# Designing a minibinder against a DUF4251 domain-containing protein

The binder covers a surface made mostly of loops on a DUF4251 domain-containing protein from Chitinophagaceae. One long loop presents alternating polar and hydrophobic side chains, flanked by a glycine-containing turn and by strands that contribute a tryptophan and a lysine. The 63-residue binder meets this surface with two helices and the loop between them. Nothing here is measured: all structures and effects on binding are computed predictions.

Target sequence: MKPVIYFVLLTSLVLTMGSSCKKGDTGPAGTANVFFSEWFTPTPYIKDTVFGVWGFKYNKPVPAITQKILDSGSVLVYGKLLGYNPAVWPTNQVSQLPISITYMQGGHQVDIWEALVTPGNIRIRFTNDHNIYTSIATQHQFRYVIIPGGMPTAHLANMKYSDVASLYNLPE

Starting binder sequence: SEEERLKEQAADIKQAVKNAKKHGIDTEMALKYALKNAAQQLALTNGKPDPKIIKKLKKLVKA

Backbone model:
Amino acid sequence: MKPVIYFVLLTSLVLTMGSSCKKGDTGPAGTANVFFSEWFTPTPYIKDTVFGVWGFKYNKPVPAITQKILDSGSVLVYGKLLGYNPAVWPTNQVSQLPISITYMQGGHQVDIWEALVTPGNIRIRFTNDHNIYTSIATQHQFRYVIIPGGMPTAHLANMKYSDVASLYNLPE
Amino acid sequence: SEEERLKEQAADIKQAVKNAKKHGIDTEMALKYALKNAAQQLALTNGKPDPKIIKKLKKLVKA
Repeated sequence: MKPVIYFVLLTSLVLTMGSSCKKGDTGPAGTANVFFSEWFTPTPYIKDTVFGVWGFKYNKPVPAITQKILDSGSVLVYGKLLGYNPAVWPTNQVSQLPISITYMQGGHQVDIWEALVTPGNIRIRFTNDHNIYTSIATQHQFRYVIIPGGMPTAHLANMKYSDVASLYNLPE
Repeated sequence: SEEERLKEQAADIKQAVKNAKKHGIDTEMALKYALKNAAQQLALTNGKPDPKIIKKLKKLVKA
């Protein structure tokens, strides 16, 4: 019996049931078609070693991400990381991926969180520059926001999360 | 099986501690967090890593 297979199957069922994008509430003109996710918690992360660097990835199926959205719109991915020292990552801080965290624990380390957005999918991937992680804590939270074309992406990329959340009336 | 997953996790933890030592990173803390994270992946008790799994991993890492 392979409990990993059952876990993946259960995770897929849950993701399928809860994977529909939610339309944001009405905001300023031009915001009616925004889609966003709940805060989701990736599990499991799958090991993915590339050129000797240990990586850990999670694929989130997102059918609403079409090539048209990638060509003409924006997909913003935010992380709310849990388990870091508050001096390194403030409590409840939300930042847009990629996130780079430099910290000391005797020696210097760099953690990198990346999002790769492709049609139908968001891949979240973690690395540490010294290969000291054997698994990834399952409490990190992520949210995506899908903005169809008609809004300048440079404006959105420079906004704080709190301002984006207000603009599109994203829930807590 | 659980035994196979524990042995795989223990081998990964041994390597992570070696990597920490190589780079001057606190190996005691590296071991502590590696044990915690591996146990969390295998089982949770009251929302926390299972202490019994931590004990089993610790023994395998020292063997």

Each step is made on the running best and compared with it. Substitutions are always in the binder, and residues named from K47 upward belong to the target.

## Step 1: H to M at position 23

Binder H23, in helix 1, rests against target H130. Changing it to methionine has a strongly negative predicted effect, and the variant has no reliable placement on the target. A flexible chain may be a poor stand-in for a flat, polar ring beside H130. The starting design remains the running best.

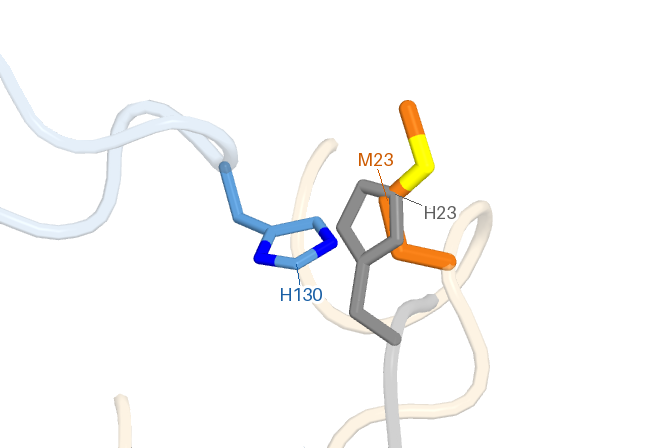
H to M at position 23 beside target H130, with the old side chain gray, the new one orange and target residues blue, as in all close-ups. Throughout, dashed lines are the polar contacts of just the one model drawn; only those that persist from model to model count as bonds in the text.

## Step 2: I to T at position 25, A to F at position 34

I25, in the binder's connecting loop, nestles against target G107, Q109, H130 and I132, while A34 in helix 2 only grazes T134. With threonine and phenylalanine in their places, the design is a much poorer predicted binder and is dropped. Its binding geometry is uncertain. Lost hydrophobic surface at 25 or crowding at 34 could be responsible.

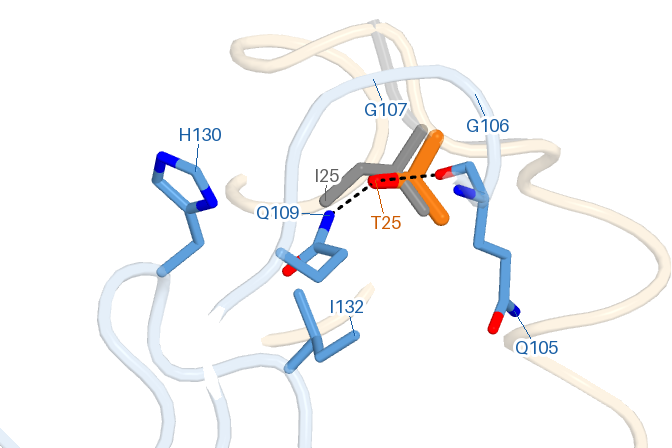
I to T at position 25, with target Q105, G106, G107, Q109, H130 and I132.

## Step 3: G to E at position 24

The backbone of binder loop residue G24 hydrogen-bonds to that of target G107. Substituting glutamate is predicted to impair binding, so glycine stays. No dependable complex emerges. Glycine allows backbone angles that other residues resist, and the loop may need them to meet the target's turn.

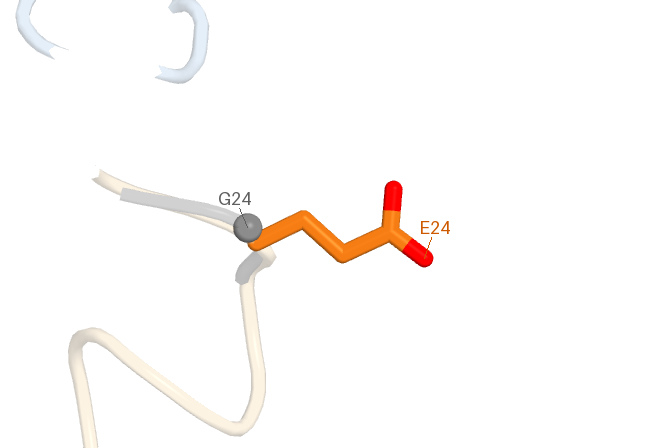
G to E at position 24, with no target residue near enough to draw.

## Step 4: A to Q at position 34

Here A34, which just brushes target T134, becomes glutamine with no other change. The predicted effect is positive, and this design becomes the running best.

Q34 hydrogen-bonds to the backbone of target I132 and T134 and to the T134 side chain, and it lies against Y133. Binder N37 also gains a bond to the S135 backbone. An amide can both donate and accept hydrogen bonds, which probably suits the exposed backbone of this loop.

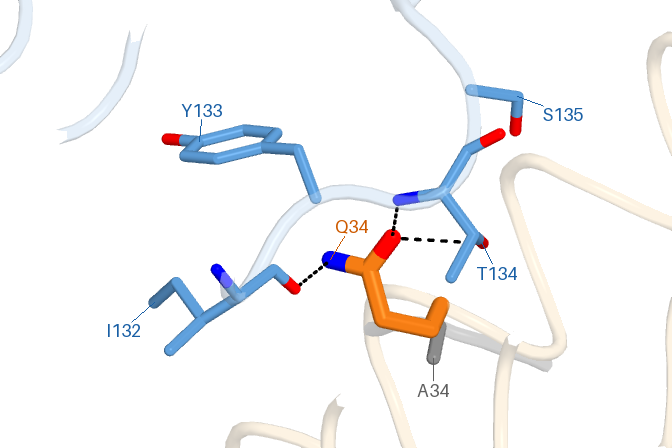
A to Q at position 34, with target I132, Y133, T134 and S135.

## Step 5: D to N at position 12, A to E at 20, Y to F at 33, A to D at 38

In helix 1, D12 touches target T134 and A20 skims I132. In helix 2, Y33 has marginal contact with Q105, and the A38 backbone hydrogen-bonds to S135. Changing these to asparagine, glutamate, phenylalanine and aspartate, respectively, is predicted to impair binding severely, and all are discarded.

The variant finds no convincing position on the target. Two new carboxylates in close quarters could be costly, but no single substitution can be blamed.

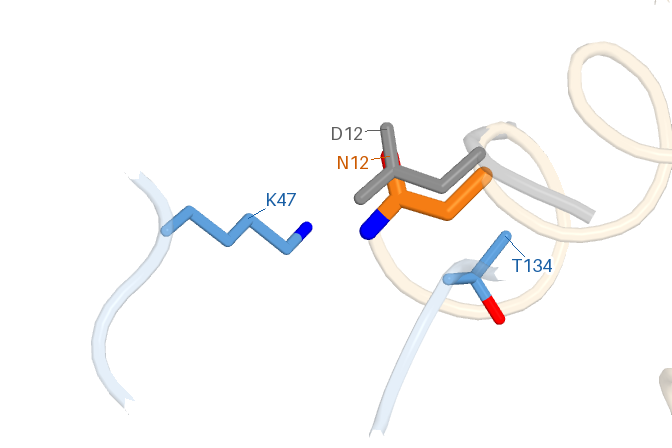
D to N at position 12, overlaid on the earlier design's pose, with target K47 and T134.

## Step 6: D to Q at position 12, I to M at 25, Q to E at 34, A to I at 38

Glutamine replaces D12, which touches target T134, and methionine replaces I25, which contacts G107, Q109 and H130. Glutamate replaces Q34, bonded to I132 and T134, and isoleucine replaces A38, whose backbone bonds to S135. The result is a far poorer predicted binder and is set aside.

There is no trustworthy complex to inspect. Glutamate cannot donate hydrogen bonds as glutamine does, which is one possible cause among several.

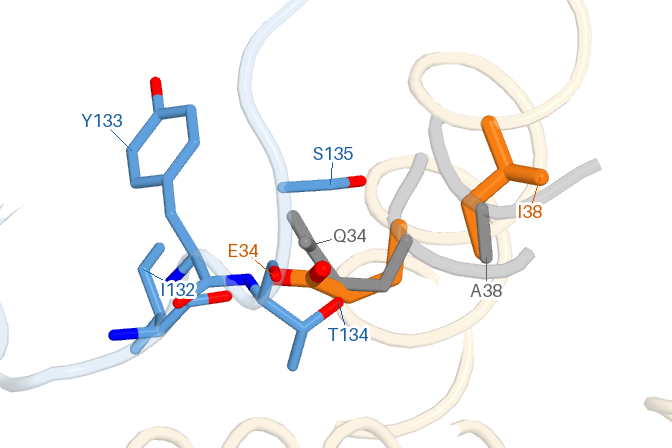
Q to E at position 34 and A to I at position 38, overlaid on the earlier design's pose, with target I132, Y133, T134 and S135.

## Step 7: Q to E at position 9

Q9, in helix 1, has no lasting contact with the target. Glutamate here is predicted to improve binding and joins the running best. E9 hydrogen-bonds to target T134. Its carboxylate is a good acceptor for a threonine hydroxyl, and the positive charge of nearby target K47 may also favor it.

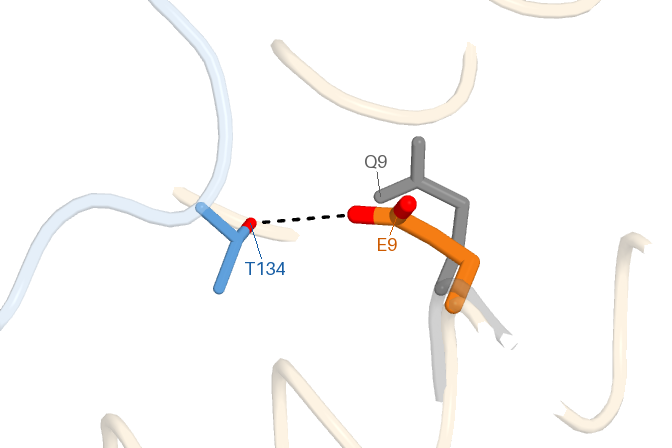
Q to E at position 9, with target T134.

## Step 8: Q to R at position 40

Q40, in helix 2, touches target T138 and hydrogen-bonds to it. With arginine instead, the predicted effect is sharply negative, and glutamine is retained. The complex can no longer be modelled with confidence. Arginine is longer, charged and unable to accept hydrogen bonds, so it may not fit where a neutral amide does.

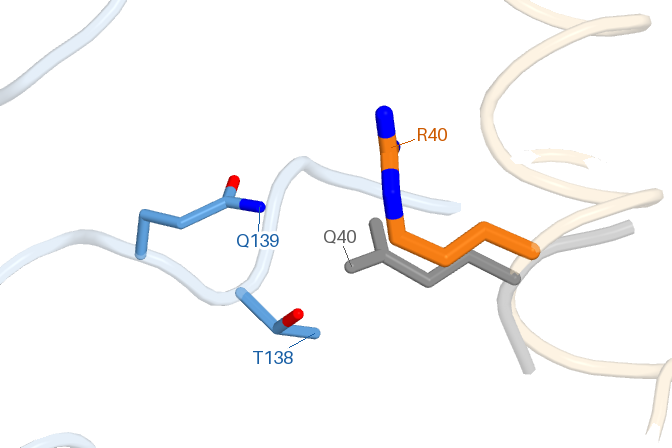
Q to R at position 40, with target T138 and Q139.

## Step 9: M to W at position 29, Y to M at position 33

In helix 2, M29 leans on target Q105, while Y33, one turn along, has no steady partner. Tryptophan at 29 with methionine at 33 makes a better predicted binder, and both are carried forward.

W29 spreads across target Y103, Q105, Q109 and I132, and M33 settles against Y133. The broad indole and its flexible neighbor probably bury more surface together, though this step cannot divide the credit.

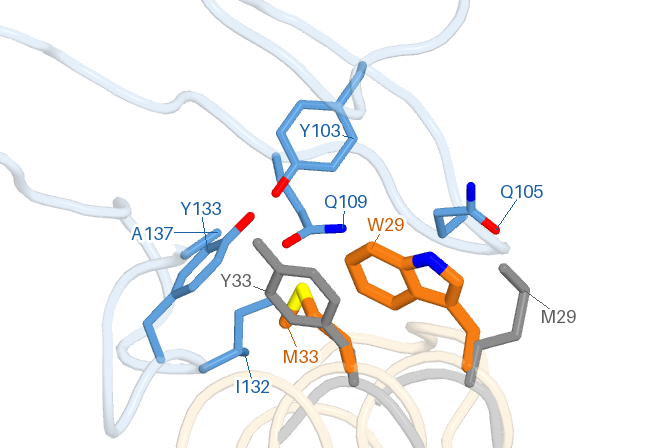
M to W at position 29 and Y to M at position 33, with target Y103, Q105, Q109, I132, Y133 and A137.

## Step 10: L to I at position 6, T to V at 27, K to T at 36, L to A at 44

L6 in helix 1, T27 and K36 in helix 2, and L44 in the following loop all lack stable target contacts. They become isoleucine, valine, threonine and alanine, respectively. The set is predicted to improve binding and gives the new running best.

The new residues do not engage the target either. Binder M33 adds contact with target I132, while Q34 loses its contact with Y133 and both bonds to T134. These shifts do not readily explain the gain, which may come from the binder's own fold.

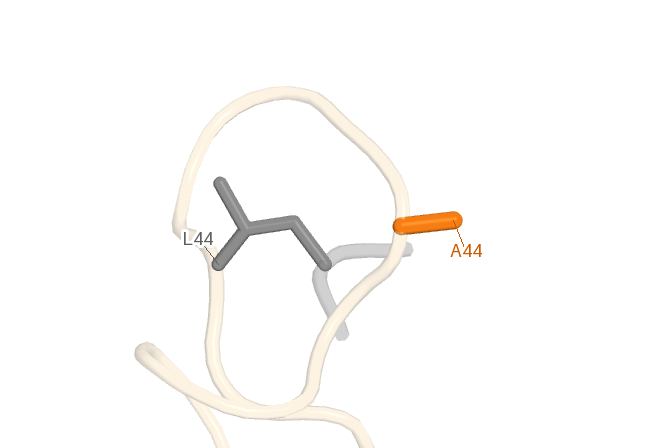
L to A at position 44, with the old binder overlaid on the new pose and no target residue near enough to draw.

## Step 11: W to S at position 29

Binder W29 covers target Y103, Q105, Q109 and I132. Shrinking it to serine yields a much poorer predicted binder, so tryptophan stays. S29 reaches only Q105, and binder Q40 loses its bond to the T138 backbone. Although D26 and Q34 pick up contacts, the patch appears to need a large side chain.

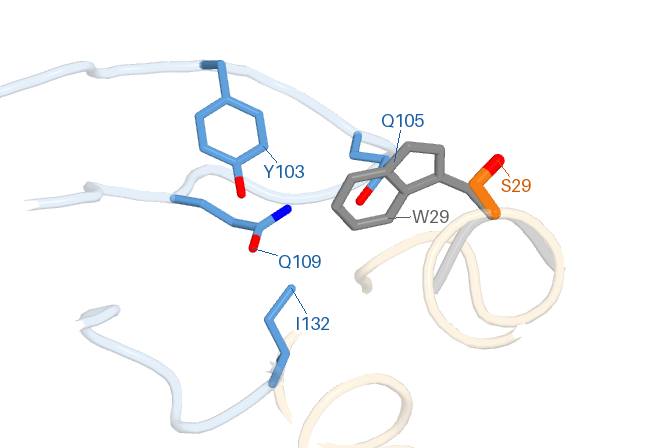
W to S at position 29, with target Y103, Q105, Q109 and I132.

## Step 12: H to Y at position 23, I to Y at position 25

Binder H23 touches target H130, and I25 touches Q109 and H130. Making both tyrosine has a large negative predicted effect, and neither is kept.

Y23 still meets H130. Y25 contacts G107, H108, Q109, H130 and I132, hydrogen-bonding to H130 and the H108 backbone. However, the backbone bond from binder G24 to target G107 disappears, as do the contacts of E9 with S135 and the packing of N19 against N131. The added bulk may push the binder out of register despite the new contacts.

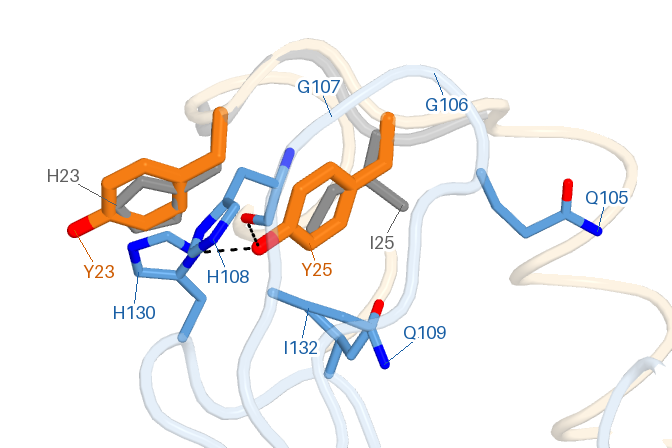
H to Y at position 23 and I to Y at position 25, with target Q105, G106, G107, H108, Q109, H130 and I132.

## Step 13: N to S at position 37

N37, in helix 2, hydrogen-bonds to the target's S135 backbone and lies along S135, I136 and A137. Serine is predicted to impair binding greatly and is not adopted.

S37 manages only a bond to the S135 side chain. Binder E9 loses its bond to S135, and Q40 its bond to the T138 backbone. Serine seems too short to hold this stretch of loop as asparagine does.

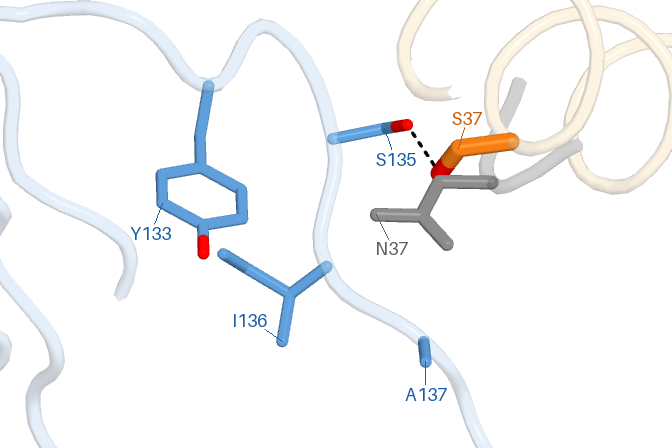
N to S at position 37, with target Y133, S135, I136 and A137.

## Step 14: D to F at position 12, N to D at 19, G to Y at 24, A to H at 38

Binder D12 forms a salt bridge with target K47 and touches T134, N19 bonds to the N131 backbone, G24 pairs with the G107 backbone, and A38 grazes S135. They change to phenylalanine, aspartate, tyrosine and histidine, respectively. The predicted effect is heavily negative, leaving the running best unchanged.

No credible docked arrangement results. Losing the charge pair, an amide donor or the loop glycine could each contribute.

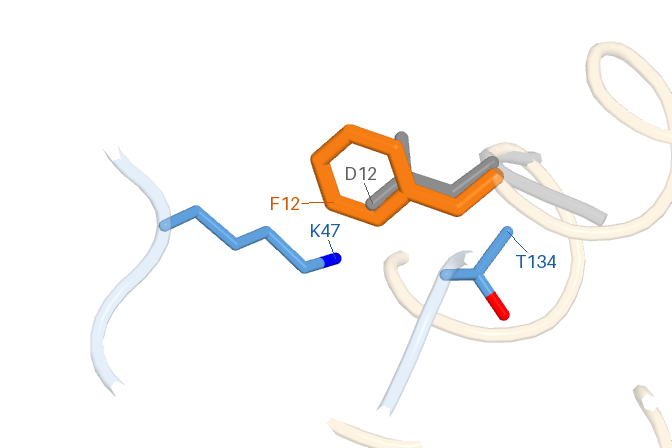
D to F at position 12, overlaid on the earlier design's pose, with target K47 and T134.

## Step 15: M to Y at position 33

Binder M33 sits against target I132 and Y133. Restoring the original tyrosine produces a far poorer predicted binder, so methionine remains.

The tyrosine touches target Y133 and bonds to the A137 backbone, but misses I132. Binder W29 trades Q109 for Y133, and both E9 and N37 lose bonds to S135. Beside W29, a pliable chain apparently fits better than a rigid ring, suggesting that methionine contributes to the gain in step 9.

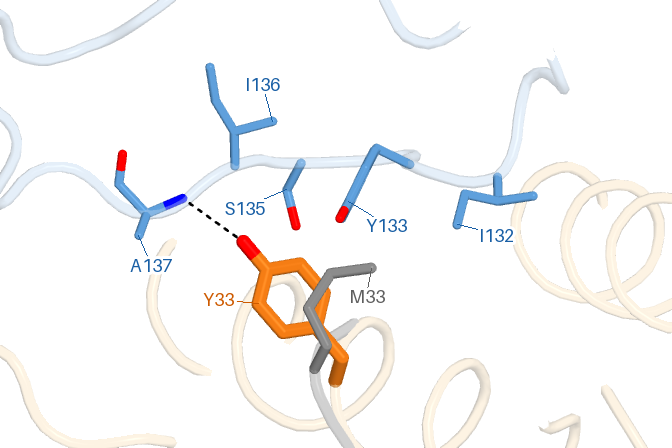
M to Y at position 33, with target I132, Y133, S135, I136 and A137.

## Step 16: Q to I at position 40

Binder Q40 hydrogen-bonds to target Q139 and the T138 backbone. Isoleucine is predicted to impair binding and is left out. I40 makes no persistent target contact, and the bonds Q34 regains with T134 do not compensate. Together with the arginine result, this suggests a preference for a neutral amide.

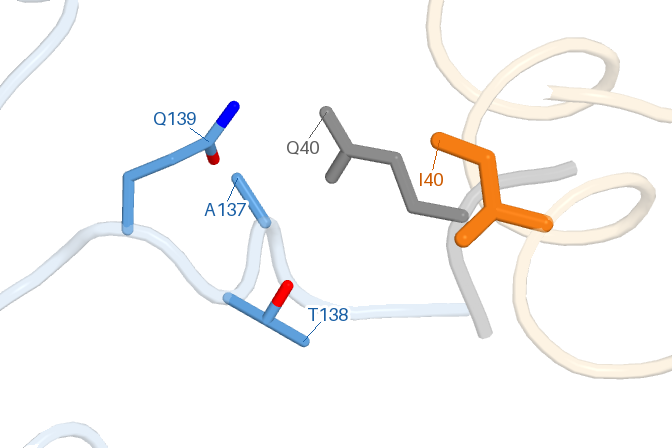
Q to I at position 40, with target A137, T138 and Q139.

## Step 17: A to L at position 16

A16, in helix 1, tucks against target W54 and I132. The predicted effect of leucine is strongly negative, and alanine is kept.

L16 contacts I132 and T134 but not W54. Binder E9 loses its salt bridge with K47 and its bonds to T134 and S135. The larger side chain probably wedges helix 1 away from the surface.

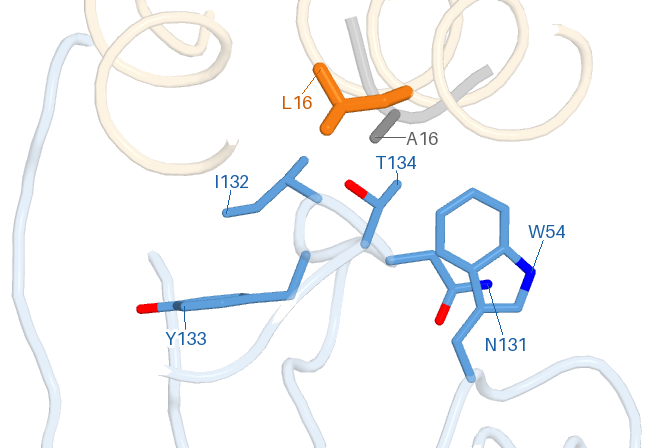
A to L at position 16, with the old binder overlaid on the new pose and target W54, N131, I132, Y133 and T134.

## The best design

The design from step 10 is the best overall. It is a far better predicted binder than the start, with a confidently modelled interface, and carries the substitutions from steps 4, 7, 9 and 10.

Final binder sequence: SEEERIKEEAADIKQAVKNAKKHGIDVEWALKMQLTNAAQQLAATNGKPDPKIIKKLKKLVKA

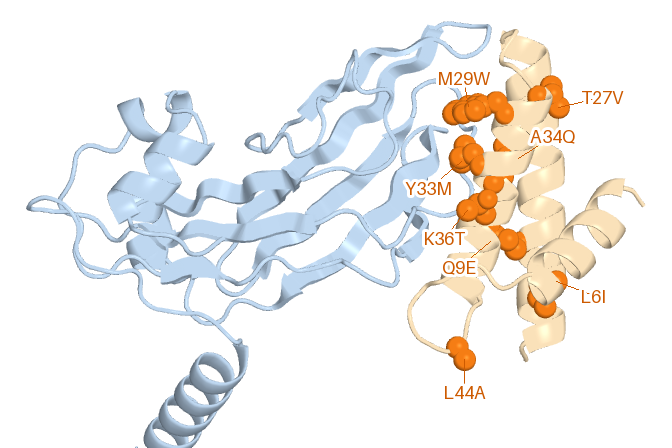
The final complex, with the target pale blue, the binder pale orange and side chains that differ from the start as orange spheres.

## What this target wants from a binder

On helix 1, the predictions favor acidic residues at 9 and 12 facing target K47, a small alanine at 16 against W54 and I132, and histidine at 23 beside H130. In the connecting loop, they favor glycine at 24 for backbone pairing with G107. D12, N19 and I25 also hold interface contacts, but are only changed in combinations, so their individual importance is less certain.

On helix 2, the predictions favor a broad aromatic at 29 over target Y103, Q105, Q109 and I132, with a flexible hydrophobic chain at 33 against I132 and Y133. Neutral amides at 34, 37 and 40 suit the exposed backbone of the target loop from I132 to T138.

The changes they disfavor are added bulk at 16, loss of the loop glycine, shrinking 29 or 37, tyrosine at 33 beside W29, and arginine or isoleucine at 40. Extra contacts at one position are a poor guide when they come with lost contacts elsewhere along the interface.